# Design review: a nanobody against a gammaproteobacterial thioredoxin family protein

The starting design was a nanobody (VHH) that sat across the loops, helices and C-terminal tail of a thioredoxin family protein from Gammaproteobacteria. All structures and outcomes described here were predicted by a model, and none was measured. Residues are numbered sequentially along each chain, not by an antibody scheme.

Target sequence: MEPKNKDTVTVLNQIPEPYVMLWFSATWCGPCKQIEPVVGMIEQDYVGTVKIIKLDTDEEYEMAQRFGIRSVPSLVLLDRKKHLDTKVGASSYTELTQWLNSHINSII

Starting design: QVQLQESGGGLVQAGGSLRLSCVASGRTEGLIAMVWFRQAPGKERKFVAAITRSGTTYAESVKGRFTISRDNAKNTVHLQMNSLKPEDTAVYYCHSFNIFTLESYWGKGTQVTVSS

Co-folded model of the target and the binder:
């Protein structure tokens, strides 16, 4: 039995952070490797606010279909369960933070 | 620069209550959330609760017992902790990220100890 090969929807329902970013990637994808350090910086900066879940499209085909993912890398932003937006392709740190901040308003 | 300062920790018996505060000072415009984490000795820091513009969220282990809230007129977030259990014993930290400076901030932490 594969330890994570399962009900990704159930895992998403258990995430306590207010936002989730699904990161669709693949091992054959060069641009996916280019954004890894960018996503790492986002994970540190948004800890507790945005939970990042990396999904391999070769293993999570049904989830990729559910969100209409046609290429990698792709990033899907969820407000808990609600799909807010999808960003396709590699992004710089600045582009990604601007994208996130257009959906996540400041509290102060 | 933003500074986050926690307060309100202490020693309390199981079943008791404590109210933590996190005060943000300095250039606070642009903070996207105020998040409480906790860290027990020898363990990783764990999410407790967050408040954003759109609402509040909680770790499953604290739902129904803890309430996060924000003072309207002040840069202060509170964590009301009721029905405390020994497993709530930890250092509690607040965290935020500023969308204008692109920097994250942590407080120094406040100790909460729940005795049985």
């Amino acid at each position: 039995m594969e330890p994570k090969n399962k009900d990704t929807v159930t895992v998403l329902n258990q995430i306590p952070e207010p936002y989730v970013m699904l990161w669709f990637s693949a091992t054959w994808c060069g641009p996916c490797k280019q954004i890894e350090p960018v996503v790492g910086m986002i994970e540190q900066d948004y800890v507790g606010t945005v939970k990042i879940i990396k999904l391999d499209t070769d293993e999570e085909y049904e989830m990729a279909q559910r969100f209409g993912i046609r290429s990698v890398p792709s990033l899907v932003l969820l407000d808990r369960k609600k799909h807010l937006d999808t960003k396709v392709g590699a992004s710089s740190y600045t582009e990604l933070t601007q994208w996130l901040n257009s959906h996540i308003n400041s509290i102060i | 620069q933003v500074q986050l300062q926690e307060s309100g920790g202490g020693l309390v018996q199981a079943g008791g209550s404590l109210r933590l505060s996190c005060v943000a000072s300095g250039r606070t415009e642009g903070l996207i959330a105020m998040v409480w984490f906790r860290q027990a000795p020898g363990k990783e820091r764990k999410f407790v609760a967050a408040i954003t513009r759109s609402g509040t969220t909680y770790a499953e282990s604290v739902k129904g017992r803890f309430t996060i809230s924000r003072d309207n007129a002040k840069n202060t977030v509170h964590l009301q902790m009721n029905s405390l259990k020994p497993e709530d014993t930890a250092v509690y930290y607040c965290h935020s990220f500023n969308i204008f400076t692109l920097e994250s901030y942590w407080g120094k932490g406040t100790q909460v100890t729940v005795s049985s």

The binder's CDR1 held the target's tail through backbone hydrogen bonds to I107 and I108, and also covered target Y46, G48, T49 and I104. CDR2 lay over target P18 and reached the tail, while CDR3 met target D45 to V47 and the helix carrying Y93, T97 and N101. The binder's framework took part too: F37, F47 and W106 rested on a patch formed by target P16, E17, V47 and G48.

Each step applied one or two swaps to the incumbent, the best design up to that point.

## Step 1: T28I/T52Y

Binder T28 in CDR1 only grazed target I108, and T52 in CDR2 rested on target P18. The pair ranked far worse and was dropped. In the model, I28 packed against target I108, Y52 covered target P18 and Y19, and binder S104 gained a hydrogen bond to the backbone of target D45. Binder L31 lost its packing on the tail, but the contacts do not readily explain so large a loss.

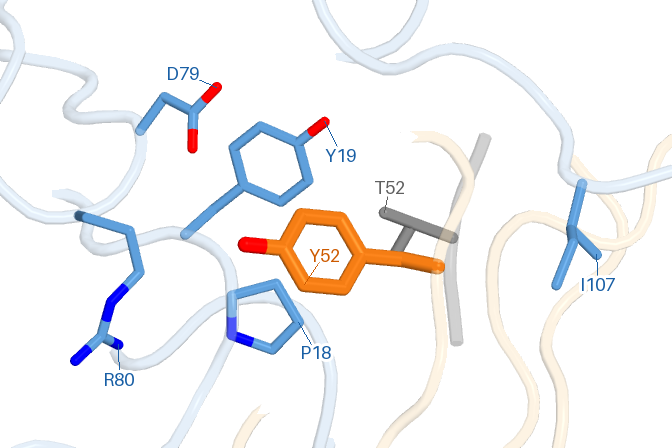
T52Y beside target P18 and Y19, with the old side chain gray, the new one orange and target residues blue. These views use one predicted model apiece and draw its polar contacts as dashes; the discussion ignores those that don't recur across predictions.

## Step 2: A33R/I99K

In the incumbent, A33 of CDR1 sat against target T49, and I99 of CDR3 against target N101. Making both positively charged was predicted to be strongly deleterious, and the variant could not be placed reliably. Arginine may be too long for the space an alanine had filled, though this step did not separate the swaps.

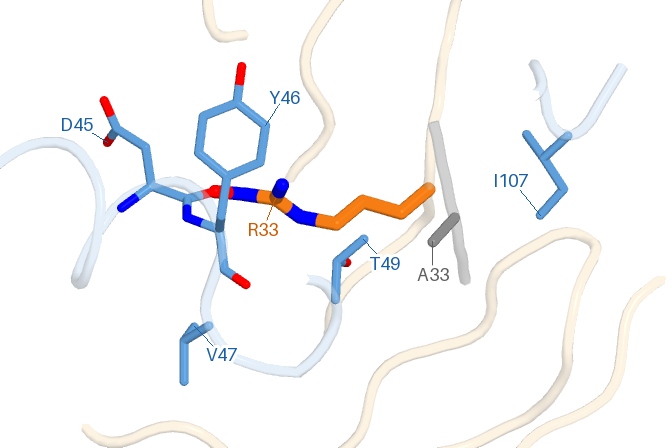
A33R with target D45, Y46, V47 and T49.

## Step 3: L31R/F97P

Binder L31 leaned on target I108 and shared a backbone hydrogen bond with I107, while binder F97 covered target D45 and Y46. The variant came out far behind in the prediction, with no dependable binding geometry. Both swaps removed hydrophobic packing surface, and proline also restricts the backbone, so either could have been responsible.

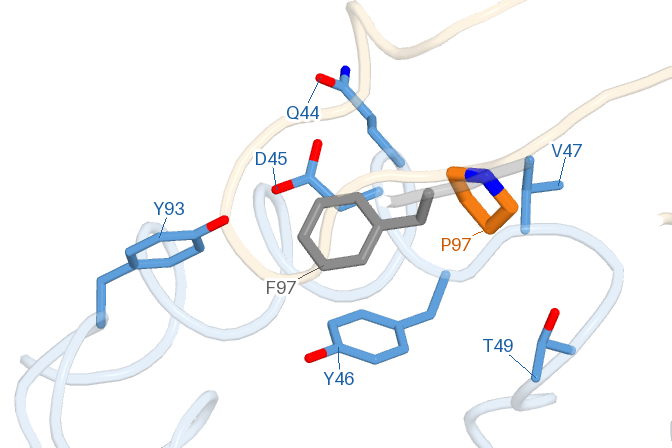
F97P laid onto the earlier design's pose, near target D45, Y46 and Y93.

## Step 4: E29S/S54R

These binder positions were at the rim, E29 brushing target I108 and S54 just reaching target Y19 and D79. The swaps were predicted to be neutral, so the incumbent stayed. S29 remained marginal, whereas R54 formed a salt bridge with target D79. An exposed ion pair may repay little more than the cost of shedding water and ordering a long side chain.

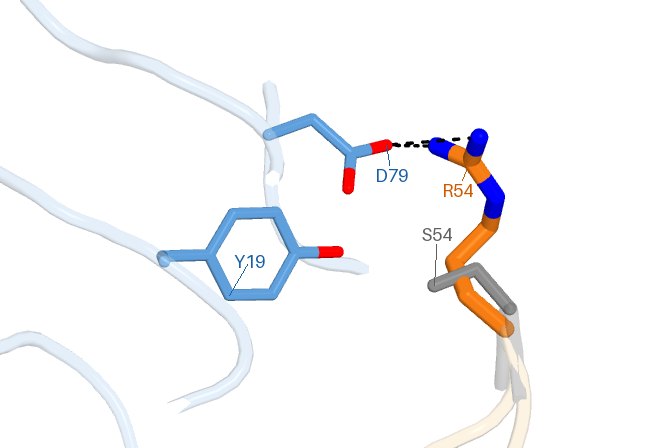
S54R next to target Y19 and D79.

## Step 5: A50Y/F97N

Binder A50 in CDR2 touched target P18, and F97 lay on target D45 and Y46. Enlarging the first and shrinking the second gave a large predicted loss. No trustworthy pose emerged. Tyrosine may have crowded the target's proline, and asparagine offers none of the broad nonpolar face of a phenylalanine.

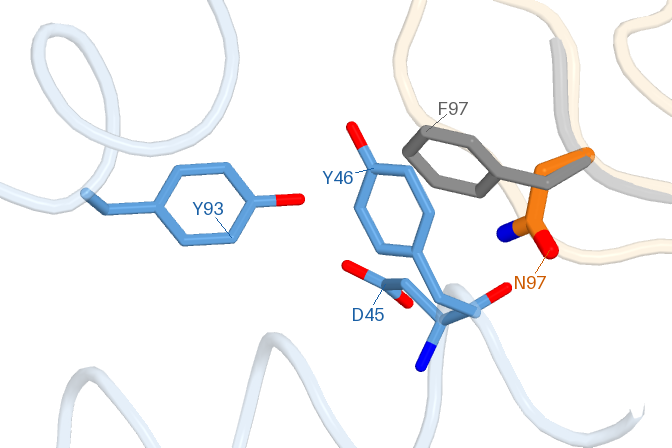
F97N overlaid on the earlier design's pose, with target D45, Y46 and Y93.

## Step 6: Y58Q

Binder Y58 in CDR2 made only glancing contact with target P16. With glutamine there, the design ranked about the same and was not adopted. Q58 was just as peripheral, which suggests that the ring had contributed little to the interface.

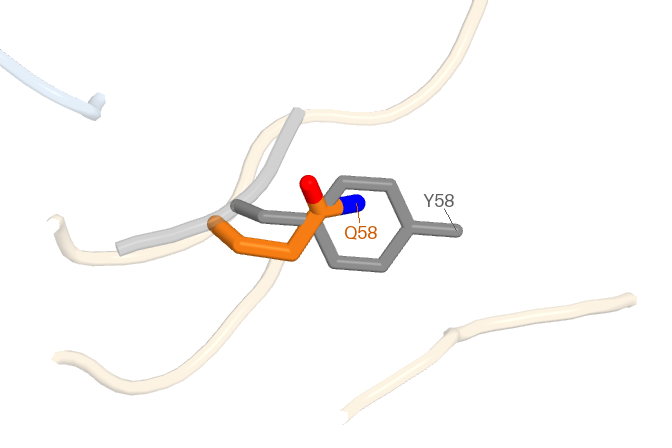
Y58Q, with no target residue close enough to be drawn.

## Step 7: G30L/R53N

Both binder residues held the target's C-terminal end. G30 bonded backbone to backbone with target I108, and R53 lay along target N105 while hydrogen bonding to the backbone of S106. The variant ranked far worse, and its placement was uncertain. Leucine may have disfavored a loop shape that glycine allows, or asparagine may have been too short to replace the arginine's contacts.

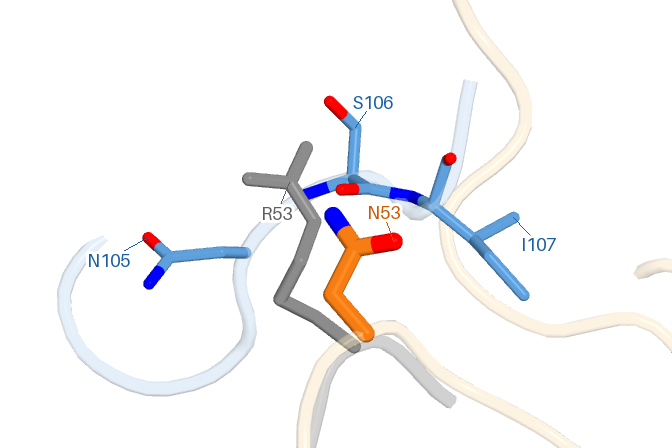
R53N laid onto the earlier design's pose, beside target N105, S106 and I107.

## Step 8: F97H/S104N

In CDR3, F97 packed against target D45 and Y46, and S104 skimmed target D45. These swaps came out far behind in the prediction and left no pose worth interpreting. Every variant that replaced F97 had now fared badly, even this one, which kept a ring. That hints at a need for a nonpolar aromatic, although each carried a second swap.

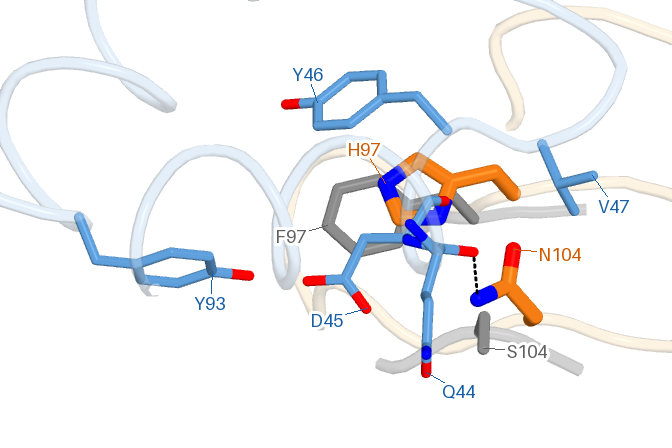
F97H/S104N with target Q44, D45, Y46, V47 and Y93.

## Step 9: G30S/I99V

Binder G30 supplied a backbone hydrogen bond to target I108, and I99 rested on target N101. The prediction was a large loss, without a settled pose. Valine is only a carbon shorter than isoleucine, so suspicion falls more on replacing the glycine, but neither swap was tested alone.

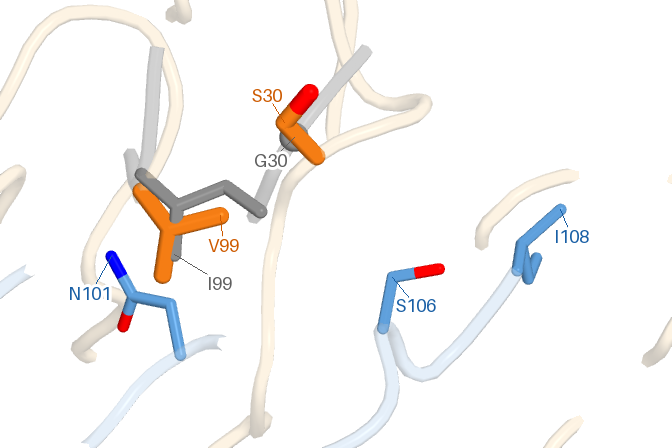
G30S/I99V with target N101, S106 and I108.

## Step 10: S54L

Binder S54 lay at the edge of contact with target Y19 and D79. Leucine there was predicted to be strongly deleterious, and the model no longer positioned the binder with confidence. Size is an unlikely explanation, since arginine had been tolerated in step 4. More probably, a nonpolar side chain was a poor neighbor for a carboxylate and a hydroxyl.

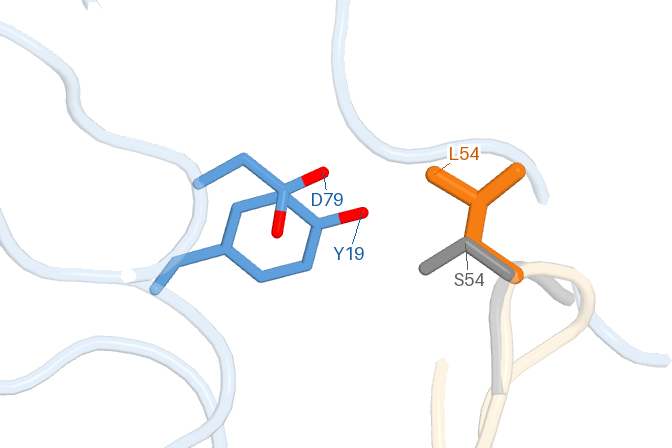
S54L overlaid on the earlier design's pose, near target Y19 and D79.

## Step 11: A59G

Binder A59 scarcely met target P16. Removing its methyl group left the ranking essentially unchanged, and the incumbent was retained. G59 stayed on the fringe, and binder L31 lost its packing on target I108. That contact had also vanished in step 1, so its absence alone probably did not cause the loss there.

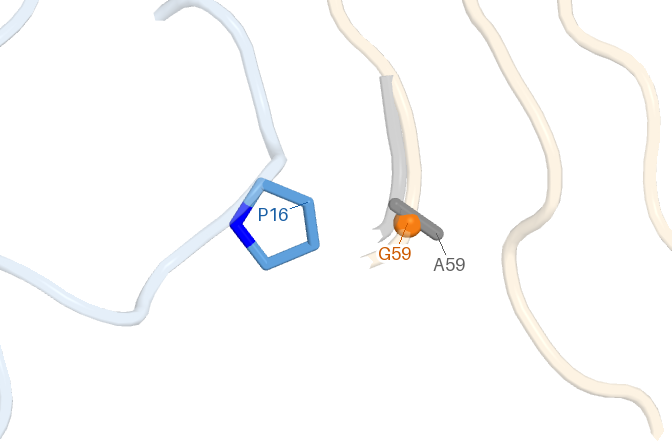
A59G near target P16.

## Step 12: A33Y/L102V

Binder A33 was tucked against target T49, and L102 in CDR3 touched target Y93 and T97. The pair ranked far worse and yielded no reliable complex. As in step 2, a bulky residue at position 33 may not have fitted, though shortening L102 could also have contributed.

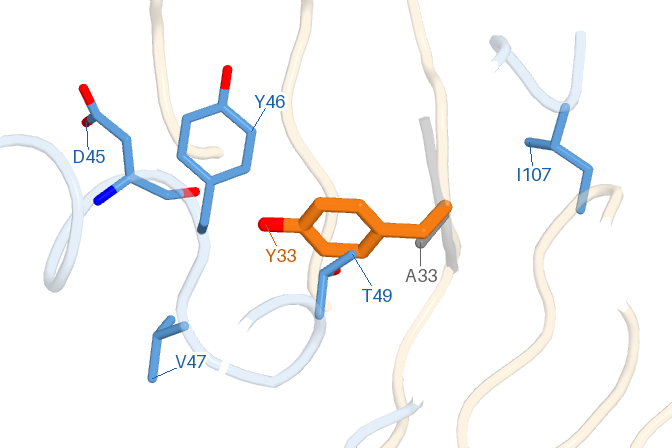
A33Y laid onto the earlier design's pose, with target Y46, V47 and T49.

## Step 13: T57I/H95T

Each of these binder residues hydrogen bonded to the target's backbone. T57 bonded to target P16 and packed against P18, while H95 both bonded to and leaned on target V47. A large predicted loss followed, with the pose unresolved. Isoleucine has no hydroxyl and threonine lacks histidine's reach, so both polar anchors may have been lost.

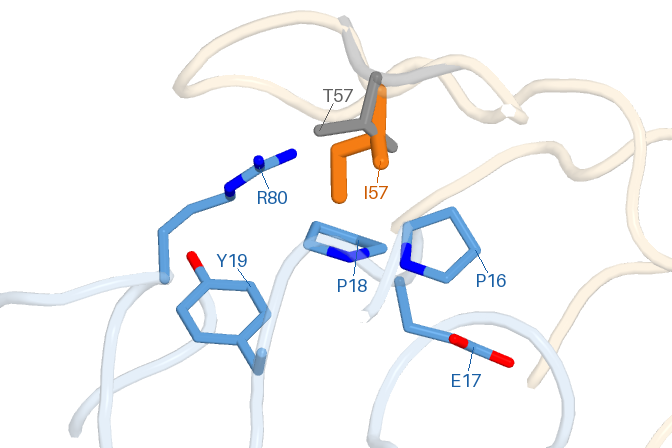
T57I overlaid on the earlier design's pose, beside target P16, E17 and P18.

## Step 14: L31Y

The incumbent was still the starting design, in which L31 packed against target I108 and bonded backbone to backbone with I107. Tyrosine was predicted to be beneficial, and this variant became the incumbent.

Y31 kept both contacts and added a backbone hydrogen bond with target I108. Elsewhere in the binder, M34 now touched target I108, T52 reached target Y19, and S104 hydrogen bonded to target D45, while L102 left target Y93 and T97. The gain belongs to this single swap. Because its new bond used the backbone, the ring probably helped by seating CDR1 more snugly along the tail.

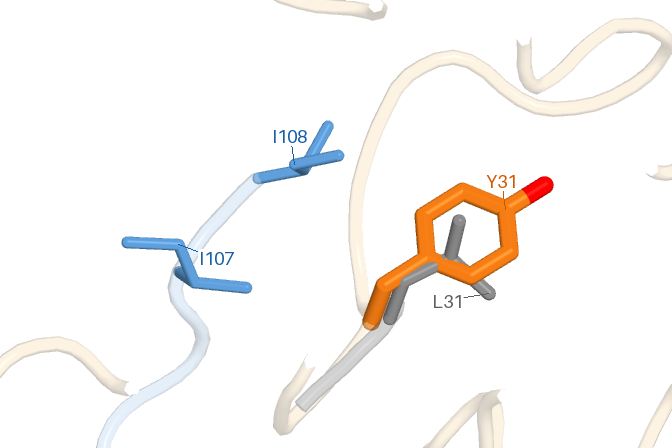
L31Y with target I107 and I108.

## Step 15: G30D/Y58M

Binder G30 still paired with the backbone of target I108, and Y58 hardly reached target P16. The variant fell far behind the new incumbent in the prediction, had no credible pose and was discarded. Position 58 had already accepted glutamine, making G30D the likelier cause. Aspartate would both limit the loop's flexibility and put a negative charge near the target's terminal carboxylate.

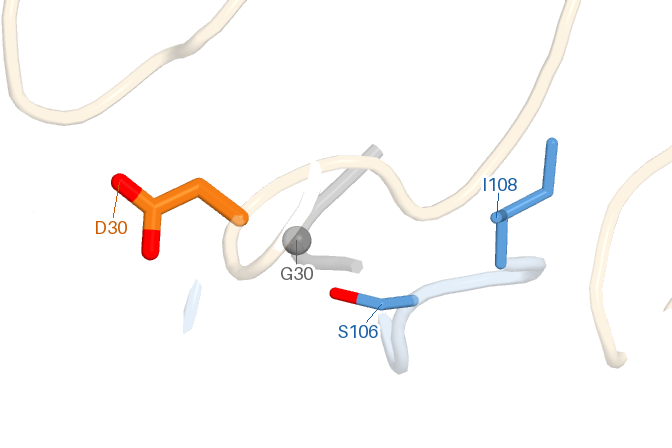
G30D laid onto the earlier design's pose, near target S106 and I108.

## Step 16: A33S/S54N

Binder A33 made a simple packing contact with target T49, and S54 only brushed target Y19 and D79. Together the swaps ranked better, and both were carried forward with L31Y.

S33 kept the packing and added a hydrogen bond to target T49. N54 hydrogen bonded to target Y19 and D79, and binder I51 picked up packing on target I107. Serine offers a hydroxyl with little extra bulk, and asparagine can both donate and accept hydrogen bonds. Either could plausibly account for the gain, and their shares are unknown.

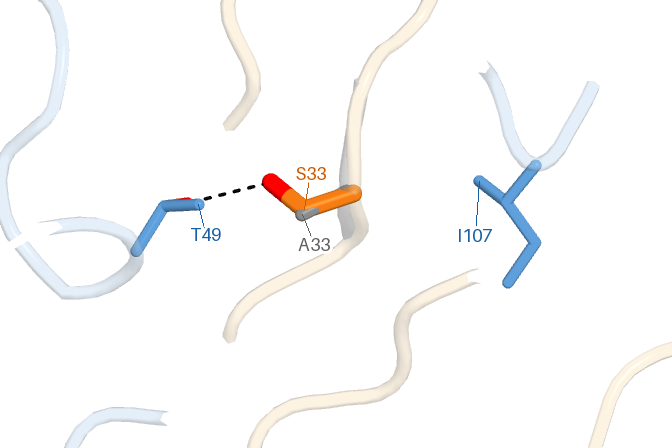
A33S with target T49 and I107.

## Step 17: T56A/I99K

Binder T56 in CDR2 had no consistent contact with the target, and I99 lay against target N101. The pair came out ahead in the prediction and became the incumbent.

A56 likewise made no steady contact, and K99 still packed against target N101. The differences appeared elsewhere: the backbone of binder E29 hydrogen bonded to target S106 and I108, framework N75 met target I108, and binder I51 let go of target I107. A small shift toward the tail may be the reason, but the local contacts do not show which swap helped. The presence of K99 here also points to A33R as the likelier problem in step 2, albeit in a different background.

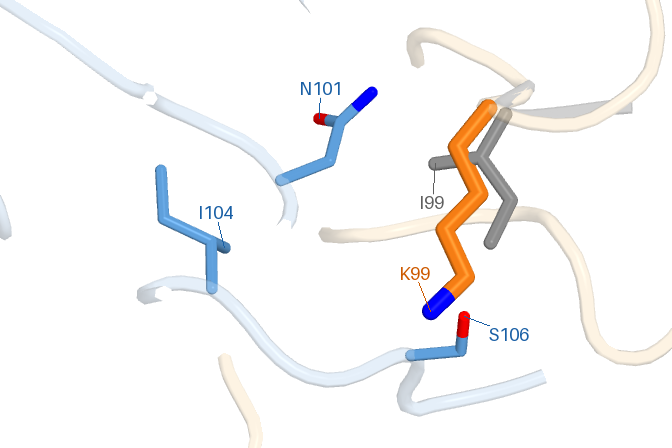
I99K with target N101, I104 and S106.

## The resulting design: L31Y/A33S/S54N/T56A/I99K

The design from step 17 was the best overall. It ranked far better than the start, and its interface was predicted with confidence.

Final design: QVQLQESGGGLVQAGGSLRLSCVASGRTEGYISMVWFRQAPGKERKFVAAITRNGATYAESVKGRFTISRDNAKNTVHLQMNSLKPEDTAVYYCHSFNKFTLESYWGKGTQVTVSS

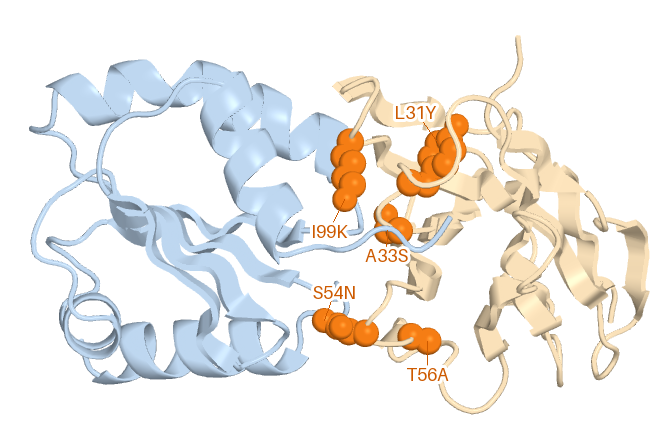
The whole final complex, with the target pale blue, the binder pale orange and the side chains that differ from the start as orange spheres.

## What this target wants from a binder

The predictions favor a binder that grips the target's tail, S106 to I108, through the backbone of CDR1 positions 29 to 31, supported by binder R53 and R70. Tyrosine at 31 was the only swap to give a predicted gain on its own. Glycine at 30 looks worth keeping, since every variant without it ranked far worse, though always with a second swap present.

Over target D45 to T49, the favored design uses the binder's hydrophobic I32, V35, F37, F97 and W106, with hydrogen bonds from H95 and S104. Position 33 appears to need a small residue, and serine can bond to target T49. Around target P16 to Y19, the design keeps binder F47, compact A50 and T52, and the hydrogen-bonding T57. Position 54 is best polar, with asparagine reaching both target Y19 and D79.

The predictions disfavor leucine at binder position 54. On the weaker evidence of paired swaps, they also argue against bulk at 33, 50 or 52, and against replacing R53, T57, H95 or F97. Binder positions 29, 56, 58, 59 and 99 each tolerated a change, and the packing of L102 on the target's helix appeared dispensable.